User: The target is an alpha/beta hydrolase from Streptomycetaceae, possibly a single domain, and the binder is a 70-residue minibinder.

Target: MLDSISGPIVLVAHSMGGTVITNAAAGKTNVKALVYIAAFVPDVGETQGELITKFPGSEVEPVSVPVPYTKADGTTGIDLYLSKDGQAAFAADISTADFRVLQATQRPFDADSFTFPTTAAAWRTIPTWGLVAGRDKAIPPACERWMYSRANARKIVEVPRSSHVVMISHPKIVADLIVDAAKATS

Starting binder: MLHRKRKKFLKRLVKALAEEFGLDVSDDDDDDDDDDDDTIEFKGDDNIRITALDLGGIFGSFVIIIPFPN

In silico complex, binder last:
Amino acid sequence: MLDSISGPIVLVAHSMGGTVITNAAAGKTNVKALVYIAAFVPDVGETQGELITKFPGSEVEPVSVPVPYTKADGTTGIDLYLSKDGQAAFAADISTADFRVLQATQRPFDADSFTFPTTAAAWRTIPTWGLVAGRDKAIPPACERWMYSRANARKIVEVPRSSHVVMISHPKIVADLIVDAAKATS
Amino acid sequence: MLHRKRKKFLKRLVKALAEEFGLDVSDDDDDDDDDDDDTIEFKGDDNIRITALDLGGIFGSFVIIIPFPN
Repeated sequence: MLDSISGPIVLVAHSMGGTVITNAAAGKTNVKALVYIAAFVPDVGETQGELITKFPGSEVEPVSVPVPYTKADGTTGIDLYLSKDGQAAFAADISTADFRVLQATQRPFDADSFTFPTTAAAWRTIPTWGLVAGRDKAIPPACERWMYSRANARKIVEVPRSSHVVMISHPKIVADLIVDAAKATS
Repeated sequence: MLHRKRKKFLKRLVKALAEEFGLDVSDDDDDDDDDDDDTIEFKGDDNIRITALDLGGIFGSFVIIIPFPN
């Protein structure tokens, strides 16, 4: 996909999407900026599980419901679902009605994704921007600040009262950071 | 119906982004939602495409791809 786009690209990721763009953009010369919105910014060899426990404050584990499933190869995998009690950890600053829609439509994570080592770190060569959700109880804000600082982010913006779903509760601030990145790398 | 409600959240971000780029943001661009994929595309003035991929994790962990024309 990225290779089929000839013009300059800004990649934006939230949460676990940060691991996705960190790996996918490595070596892509058309990717000019990475924007991390309350997102993981792993280095080579790191896992999301290691990062989320590096600082205190994550409430992901108590609100995750593990559900076993049978993989295509016959082995057992674990899907993680967000329980009804997860609003305080992930979405404290939106209405309960909106949270219920998100919960009812959620797709589980495979628990293996938390233990998979990162293989490439695009932020080592591509300029980055970071947004810290200041009351994030999924990825601790101290972890977000640490990751963006380590990546030498050109700009770090903090939304002091936002939950993990900062793009839902504060969409204009998120959009403003993305535009800043686009303007800085045009 | 319920999946369309979920897509509203990411569409709000994409709409705010289109406004910041100075694009026309009409409310009648839902035609791309008929597919069963996790992709939201904005085709405002046909010059800029904003593609958002809903990764399906906690609250729609997402990736947005913004290619610039010209």

Where do they meet?

Expert: The binder's first helix lies against target helices around Leu102 and Ala175. Its third strand pairs with the target strand carrying Val12, and the preceding loop reaches target Leu82 and Phe109. All structures here are modeled, so every effect on binding is a prediction.

User: With that binder as the template, does Phe9Val gain or lose affinity?

Expert: It is predicted to lose affinity. In the first helix, Phe9 rests against target Asp98, Val101, Leu102 and Ile168. With valine, no reliable binding arrangement emerges, suggesting that this largely hydrophobic patch needs a bigger side chain.

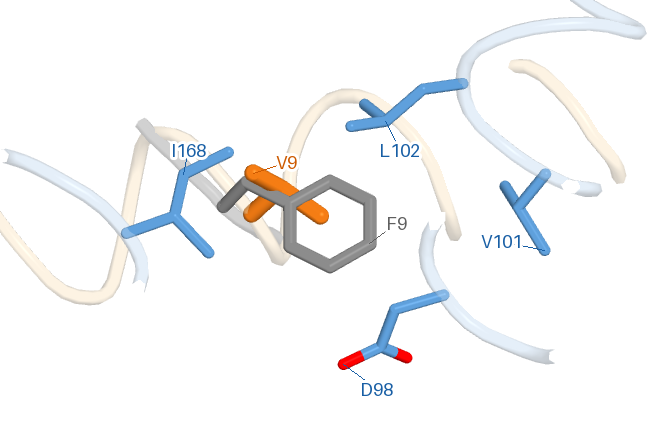
Phe9Val near Asp98, Val101, Leu102 and Ile168, with the old side chain gray, the new one orange and target residues blue. Throughout, dashed lines are the polar contacts of just the one model drawn; the text goes by what most predictions agree on, which may be fewer bonds.

User: Is Glu20Arg likely to hurt the interaction?

Expert: No, it is predicted to help. This helix glutamate sits near the like charge of target Asp176. Arginine forms a salt bridge there, keeps the Val179 contact and adds Lys172 and Ala175. Turning repulsion into attraction probably explains the gain, and this design becomes the template.

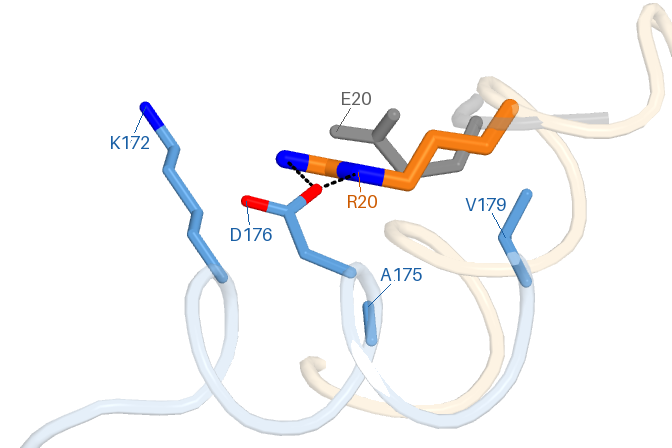
Glu20Arg with target Lys172, Ala175, Asp176 and Val179.

User: Does Ile58Met weaken or strengthen binding?

Expert: Neither; predicted binding is steady. This loop residue keeps target Tyr81 and Leu82 while trading Phe109 for Leu80, apparently an even hydrophobic exchange. The template keeps isoleucine.

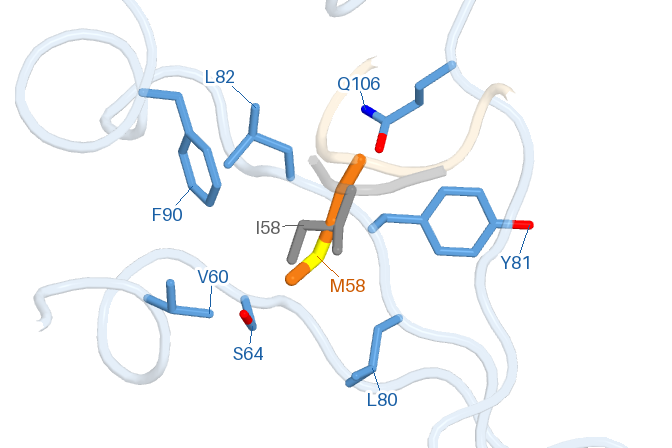
Ile58Met with target Leu80, Tyr81 and Leu82.

User: In what direction, if any, does Gly57Asp move binding?

Expert: Upward, in the prediction. Gly57 makes a backbone hydrogen bond with target Arg107. Aspartate instead lies against Met16 and Phe109, while binder Gly56 takes over that bond. Binder Ile58 also gains target Gln106, and binder His3 gains Thr105. The benefit may come from a resettled loop, since Asp57 forms no salt bridge. This is the new template.

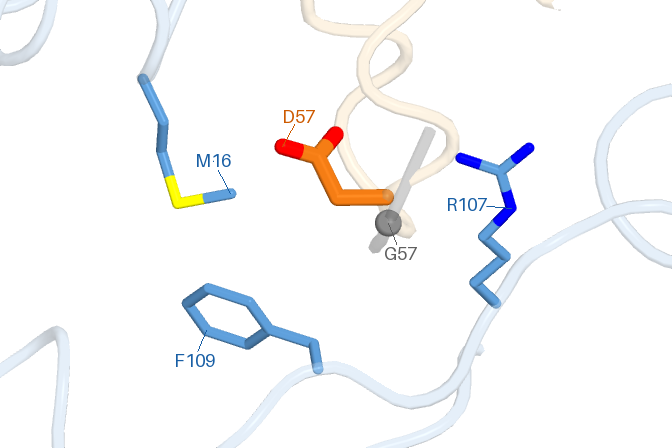
Gly57Asp with target Met16, Arg107 and Phe109.

User: Does Ile64Pro gain or lose affinity?

Expert: It loses a great deal of predicted affinity. In the third strand, Ile64 touches target Val12 and hydrogen-bonds to its backbone. Proline loses both interactions and meets Ile5 instead, and the loop's contacts shift too. Lacking an amide hydrogen, proline probably disrupts the strand pairing.

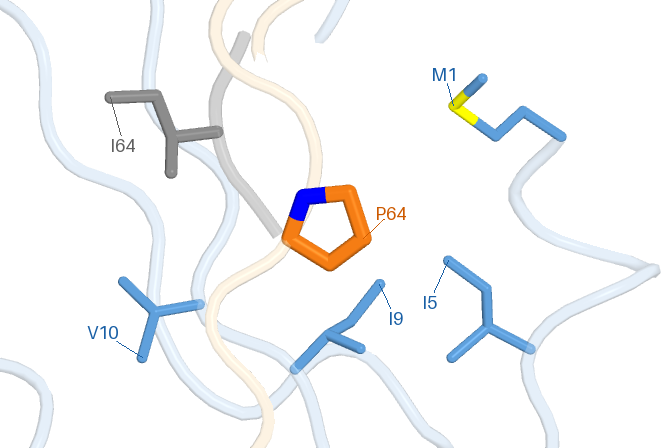
Ile64Pro, with the old binder laid onto the new pose, near target Met1, Ile5, Ile9 and Val10.

User: Would Ala16Met hurt the interaction?

Expert: No, the predicted interaction stays about the same. The helix alanine only grazes target Ala175. Methionine reaches Pro171, but binder Leu13 loses that same contact and Arg20 loses Ala175, perhaps canceling any gain. Alanine stays.

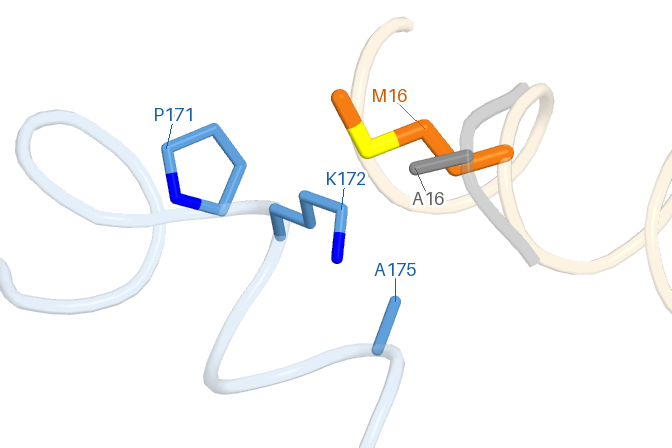
Ala16Met with target Pro171, Lys172 and Ala175.

User: Does Pro69Met weaken or strengthen binding?

Expert: Neither, by the prediction. Pro69, in the binder's tail, just brushes target Pro8, and methionine finds no lasting partner. The template is unchanged.

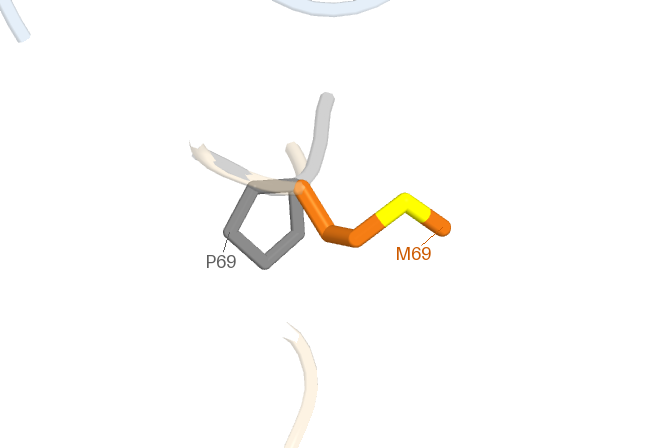
Pro69Met, with no target residue close enough to draw.

User: Which way, if any, does Arg6Ala move binding?

Expert: Downward, as modeled. From the helix, Arg6 touches target Leu102 and Thr105, hydrogen-bonding to Thr105 and the Leu102 backbone. Alanine has no side-chain donors and keeps only a touch on Thr105. A new salt bridge from binder Lys8 to target Asp98 apparently cannot compensate, so arginine stays.

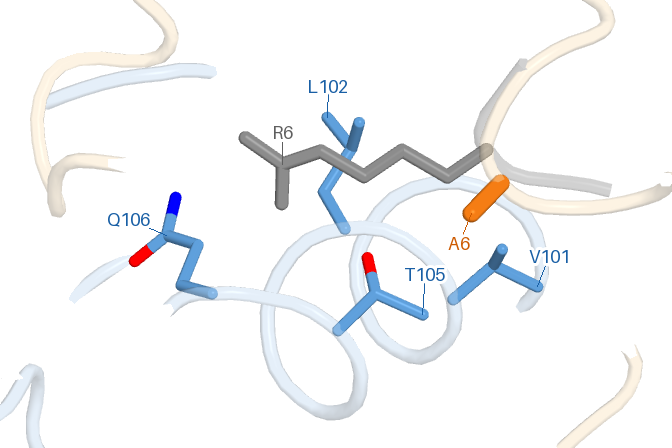
Arg6Ala with target Val101, Leu102, Thr105 and Gln106.

User: Does His3Leu gain or lose affinity?

Expert: Neither; computed affinity is essentially unchanged. Near the start of the helix, both residues lean on target Thr105, so extra hydrophobicity seems to add little. His3 remains.

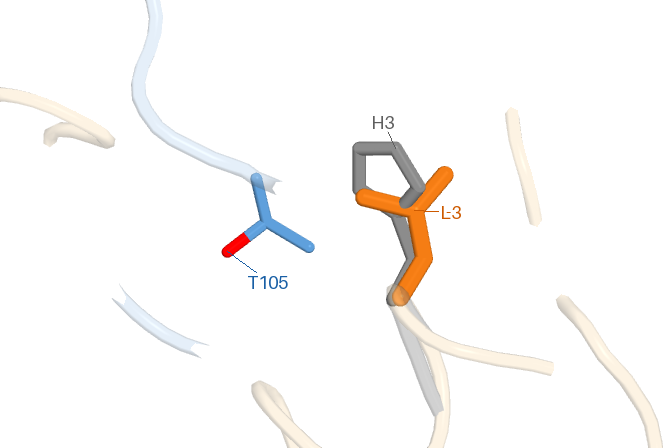
His3Leu beside target Thr105.

User: Is Ile58Met likely to hurt now that the template has Asp57?

Expert: No, here it is predicted to help. Methionine retains target Leu80, Tyr81 and Leu82 but gives up isoleucine's contacts with Gln106 and Phe109. The contacts don't explain the gain, though a flexible, unbranched side chain may suit the altered loop. Met58 joins the template.

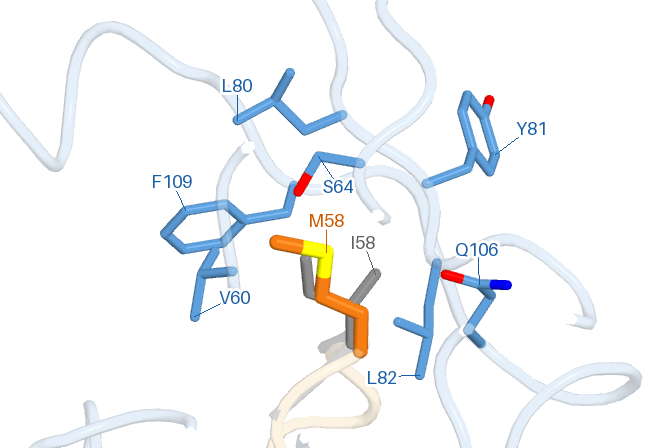
Ile58Met with target Leu80, Tyr81, Leu82, Gln106 and Phe109.

User: Does Ile64Leu weaken or strengthen binding?

Expert: It weakens predicted binding. Leucine keeps both the backbone bond and the packing with target Val12, so local contacts offer no explanation. Isoleucine's beta-branched shape favors strands, which may be why it outperforms both leucine and proline. It stays.

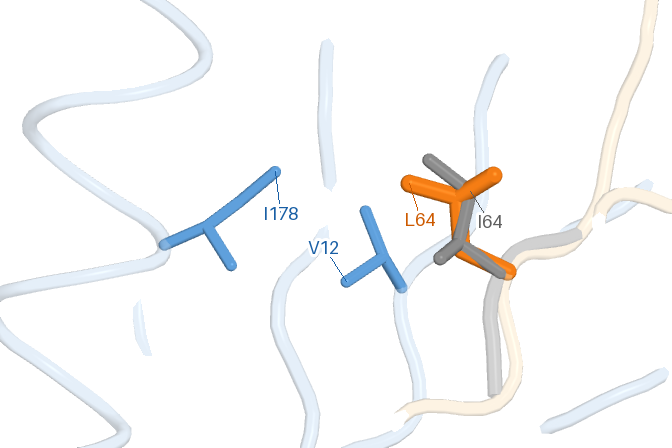
Ile64Leu with target Val12 and Ile178.

User: In what direction, if any, does Gly56Leu move binding?

Expert: Predicted binding stays put. Leucine preserves this loop position's backbone bond with target Arg107 and adds side-chain contact there, while binder Met58 trades target Tyr81 for Phe109. With no net benefit, glycine stays.

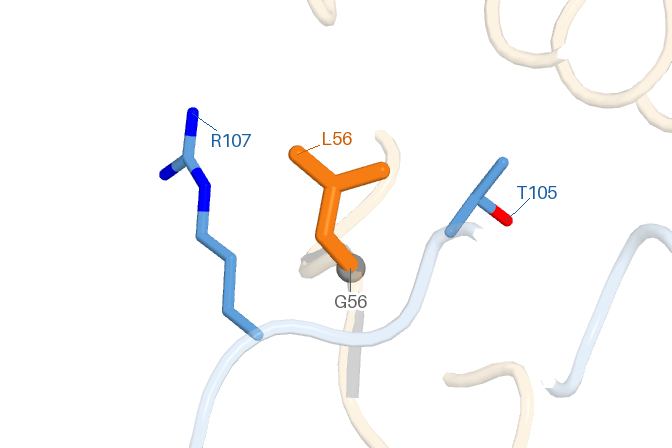
Gly56Leu with target Thr105 and Arg107.

User: Does Pro67Thr gain or lose affinity?

Expert: It gains predicted affinity. Both residues touch target Ile5 from the third strand, and binder Phe68 now settles against target Pro8. Threonine is beta-branched and restores an amide hydrogen, so it may steady the strand's end. This becomes the template.

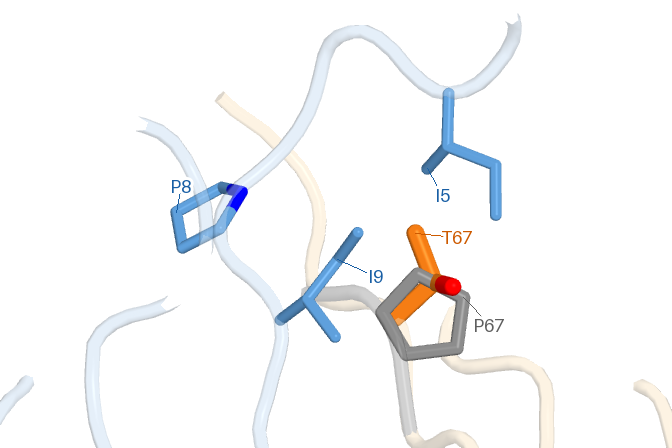
Pro67Thr with target Ile5, Pro8 and Ile9.

User: Would Gly56Val hurt the interaction?

Expert: No, it is expected to stay about the same. Valine keeps the backbone bond and adds packing against target Arg107, but binder Leu55 loses its own bond to that residue. Glycine remains.

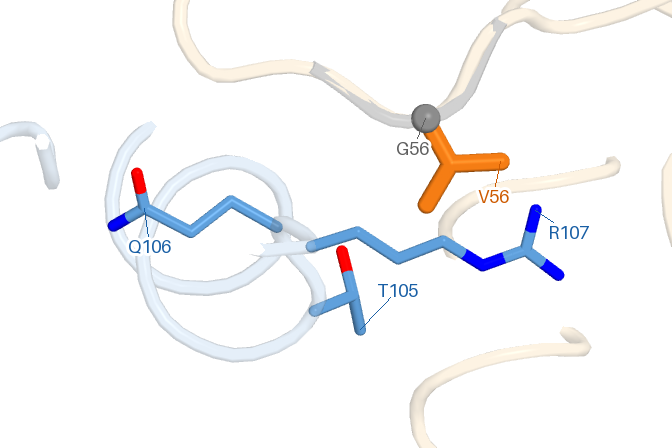
Gly56Val with target Thr105, Gln106 and Arg107.

User: Does Leu53Ile weaken or strengthen binding?

Expert: Neither; modeled binding is steady. This position in the second strand has no consistent target contact with either side chain. Leucine stays.

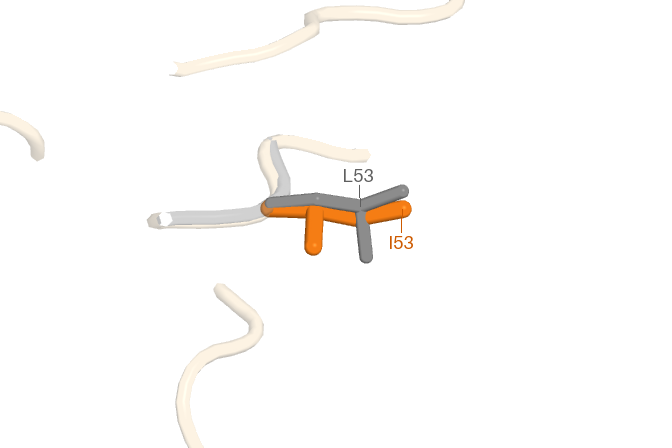
Leu53Ile, with no target residue within drawing range.

User: Which way, if any, does Asn70Gln move binding?

Expert: Neither way, as computed. The terminal asparagine skims target Ser6, Gly7 and Pro8. The longer glutamine touches Gly7 and hydrogen-bonds to the Ser6 backbone, but a bond at a presumably mobile chain end may be worth little. Asparagine stays.

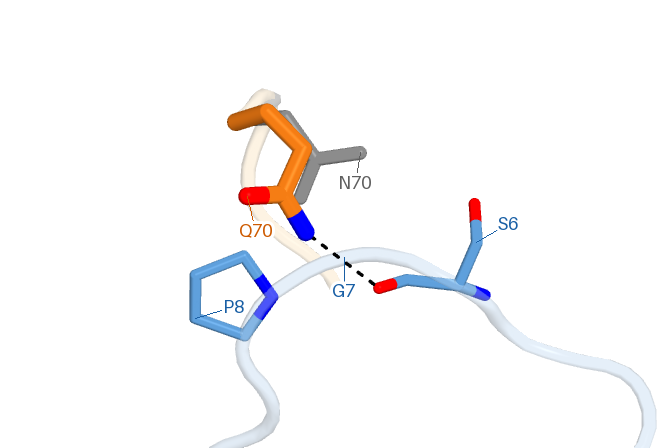
Asn70Gln with target Ser6, Gly7 and Pro8.

User: With Thr67 in the template, does Gly56Leu gain or lose affinity?

Expert: Neither; predicted affinity again holds level. Like valine, leucine keeps the backbone bond and leans on target Arg107, while binder Leu55 loses its bond there. Added bulk seems merely tolerated, and glycine stays.

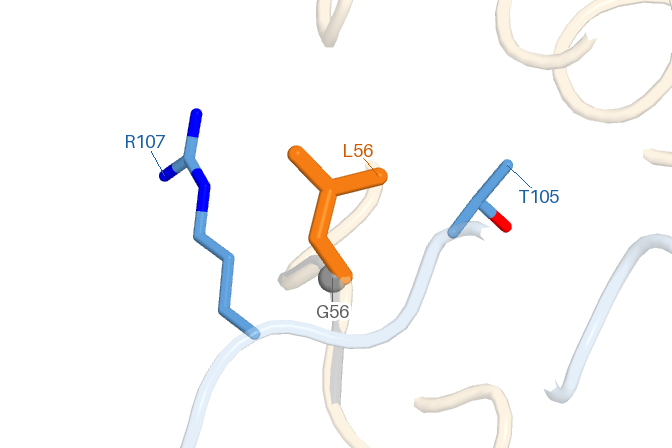
Gly56Leu beside target Thr105 and Arg107.

User: Is Arg12Lys likely to hurt the interaction?

Expert: No, the prediction is about the same. The helix arginine hardly reaches target Ile168, whereas lysine touches Pro171. Both are positive and neither forms a salt bridge with the target, so they seem interchangeable. Arginine stays.

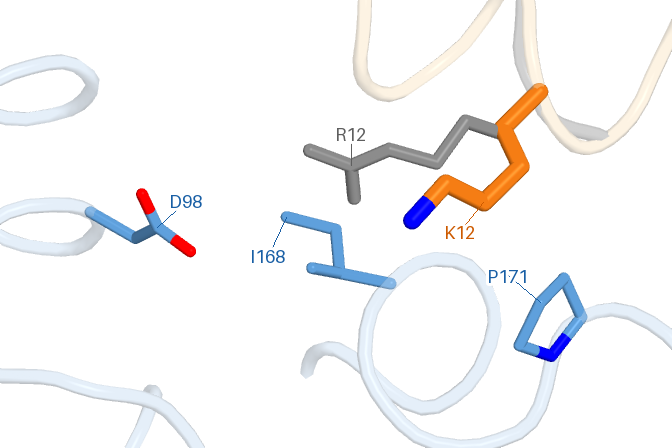
Arg12Lys with target Asp98, Ile168 and Pro171.

User: Which design is best overall?

Expert: The one carrying Glu20Arg, Gly57Asp, Ile58Met and Pro67Thr. It is predicted to bind far better than the starting binder, with a confidently modeled interface.

Final binder: MLHRKRKKFLKRLVKALAERFGLDVSDDDDDDDDDDDDTIEFKGDDNIRITALDLGDMFGSFVIIITFPN

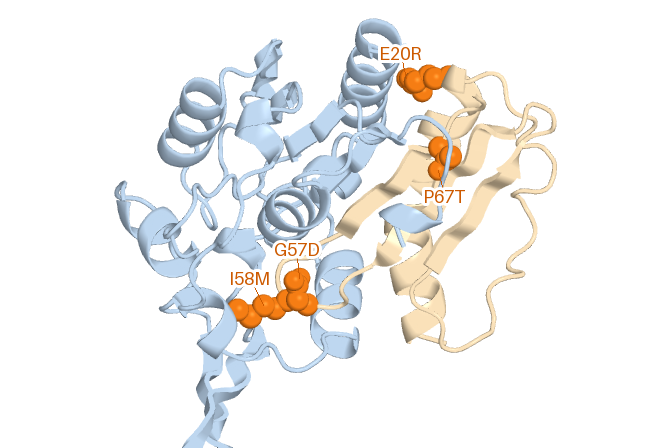
The final complex, with the target pale blue, the binder pale orange and the changed side chains as orange spheres.

User: What does this target want from a binder?

Expert: On the binder's helix, the predictions favor a large hydrophobic Phe9 against target Val101, Leu102 and Ile168, a hydrogen-bonding Arg6 at Leu102 and Thr105, and a positive Arg20 opposite Asp176. Binder Leu13, Leu17 and Phe21 add hydrophobic packing, though no change tests them.

In the loop, they favor Asp57 with Met58, the methionine lying against target Leu80, Tyr81 and Leu82 and helping only once Asp57 is present. In the strand, they favor continuous backbone pairing from binder Phe62, Ile64 and Ile66 to target His14, Val12 and Val10, with beta-branched residues at binder positions 64 and 67.

They disfavor shrinking Phe9 or Arg6, placing a negative charge opposite target Asp176, and replacing Ile64 with leucine or, above all, proline. The changes tried at binder positions 3, 12, 16, 53, 56, 69 and 70 make little predicted difference, even when they add a contact.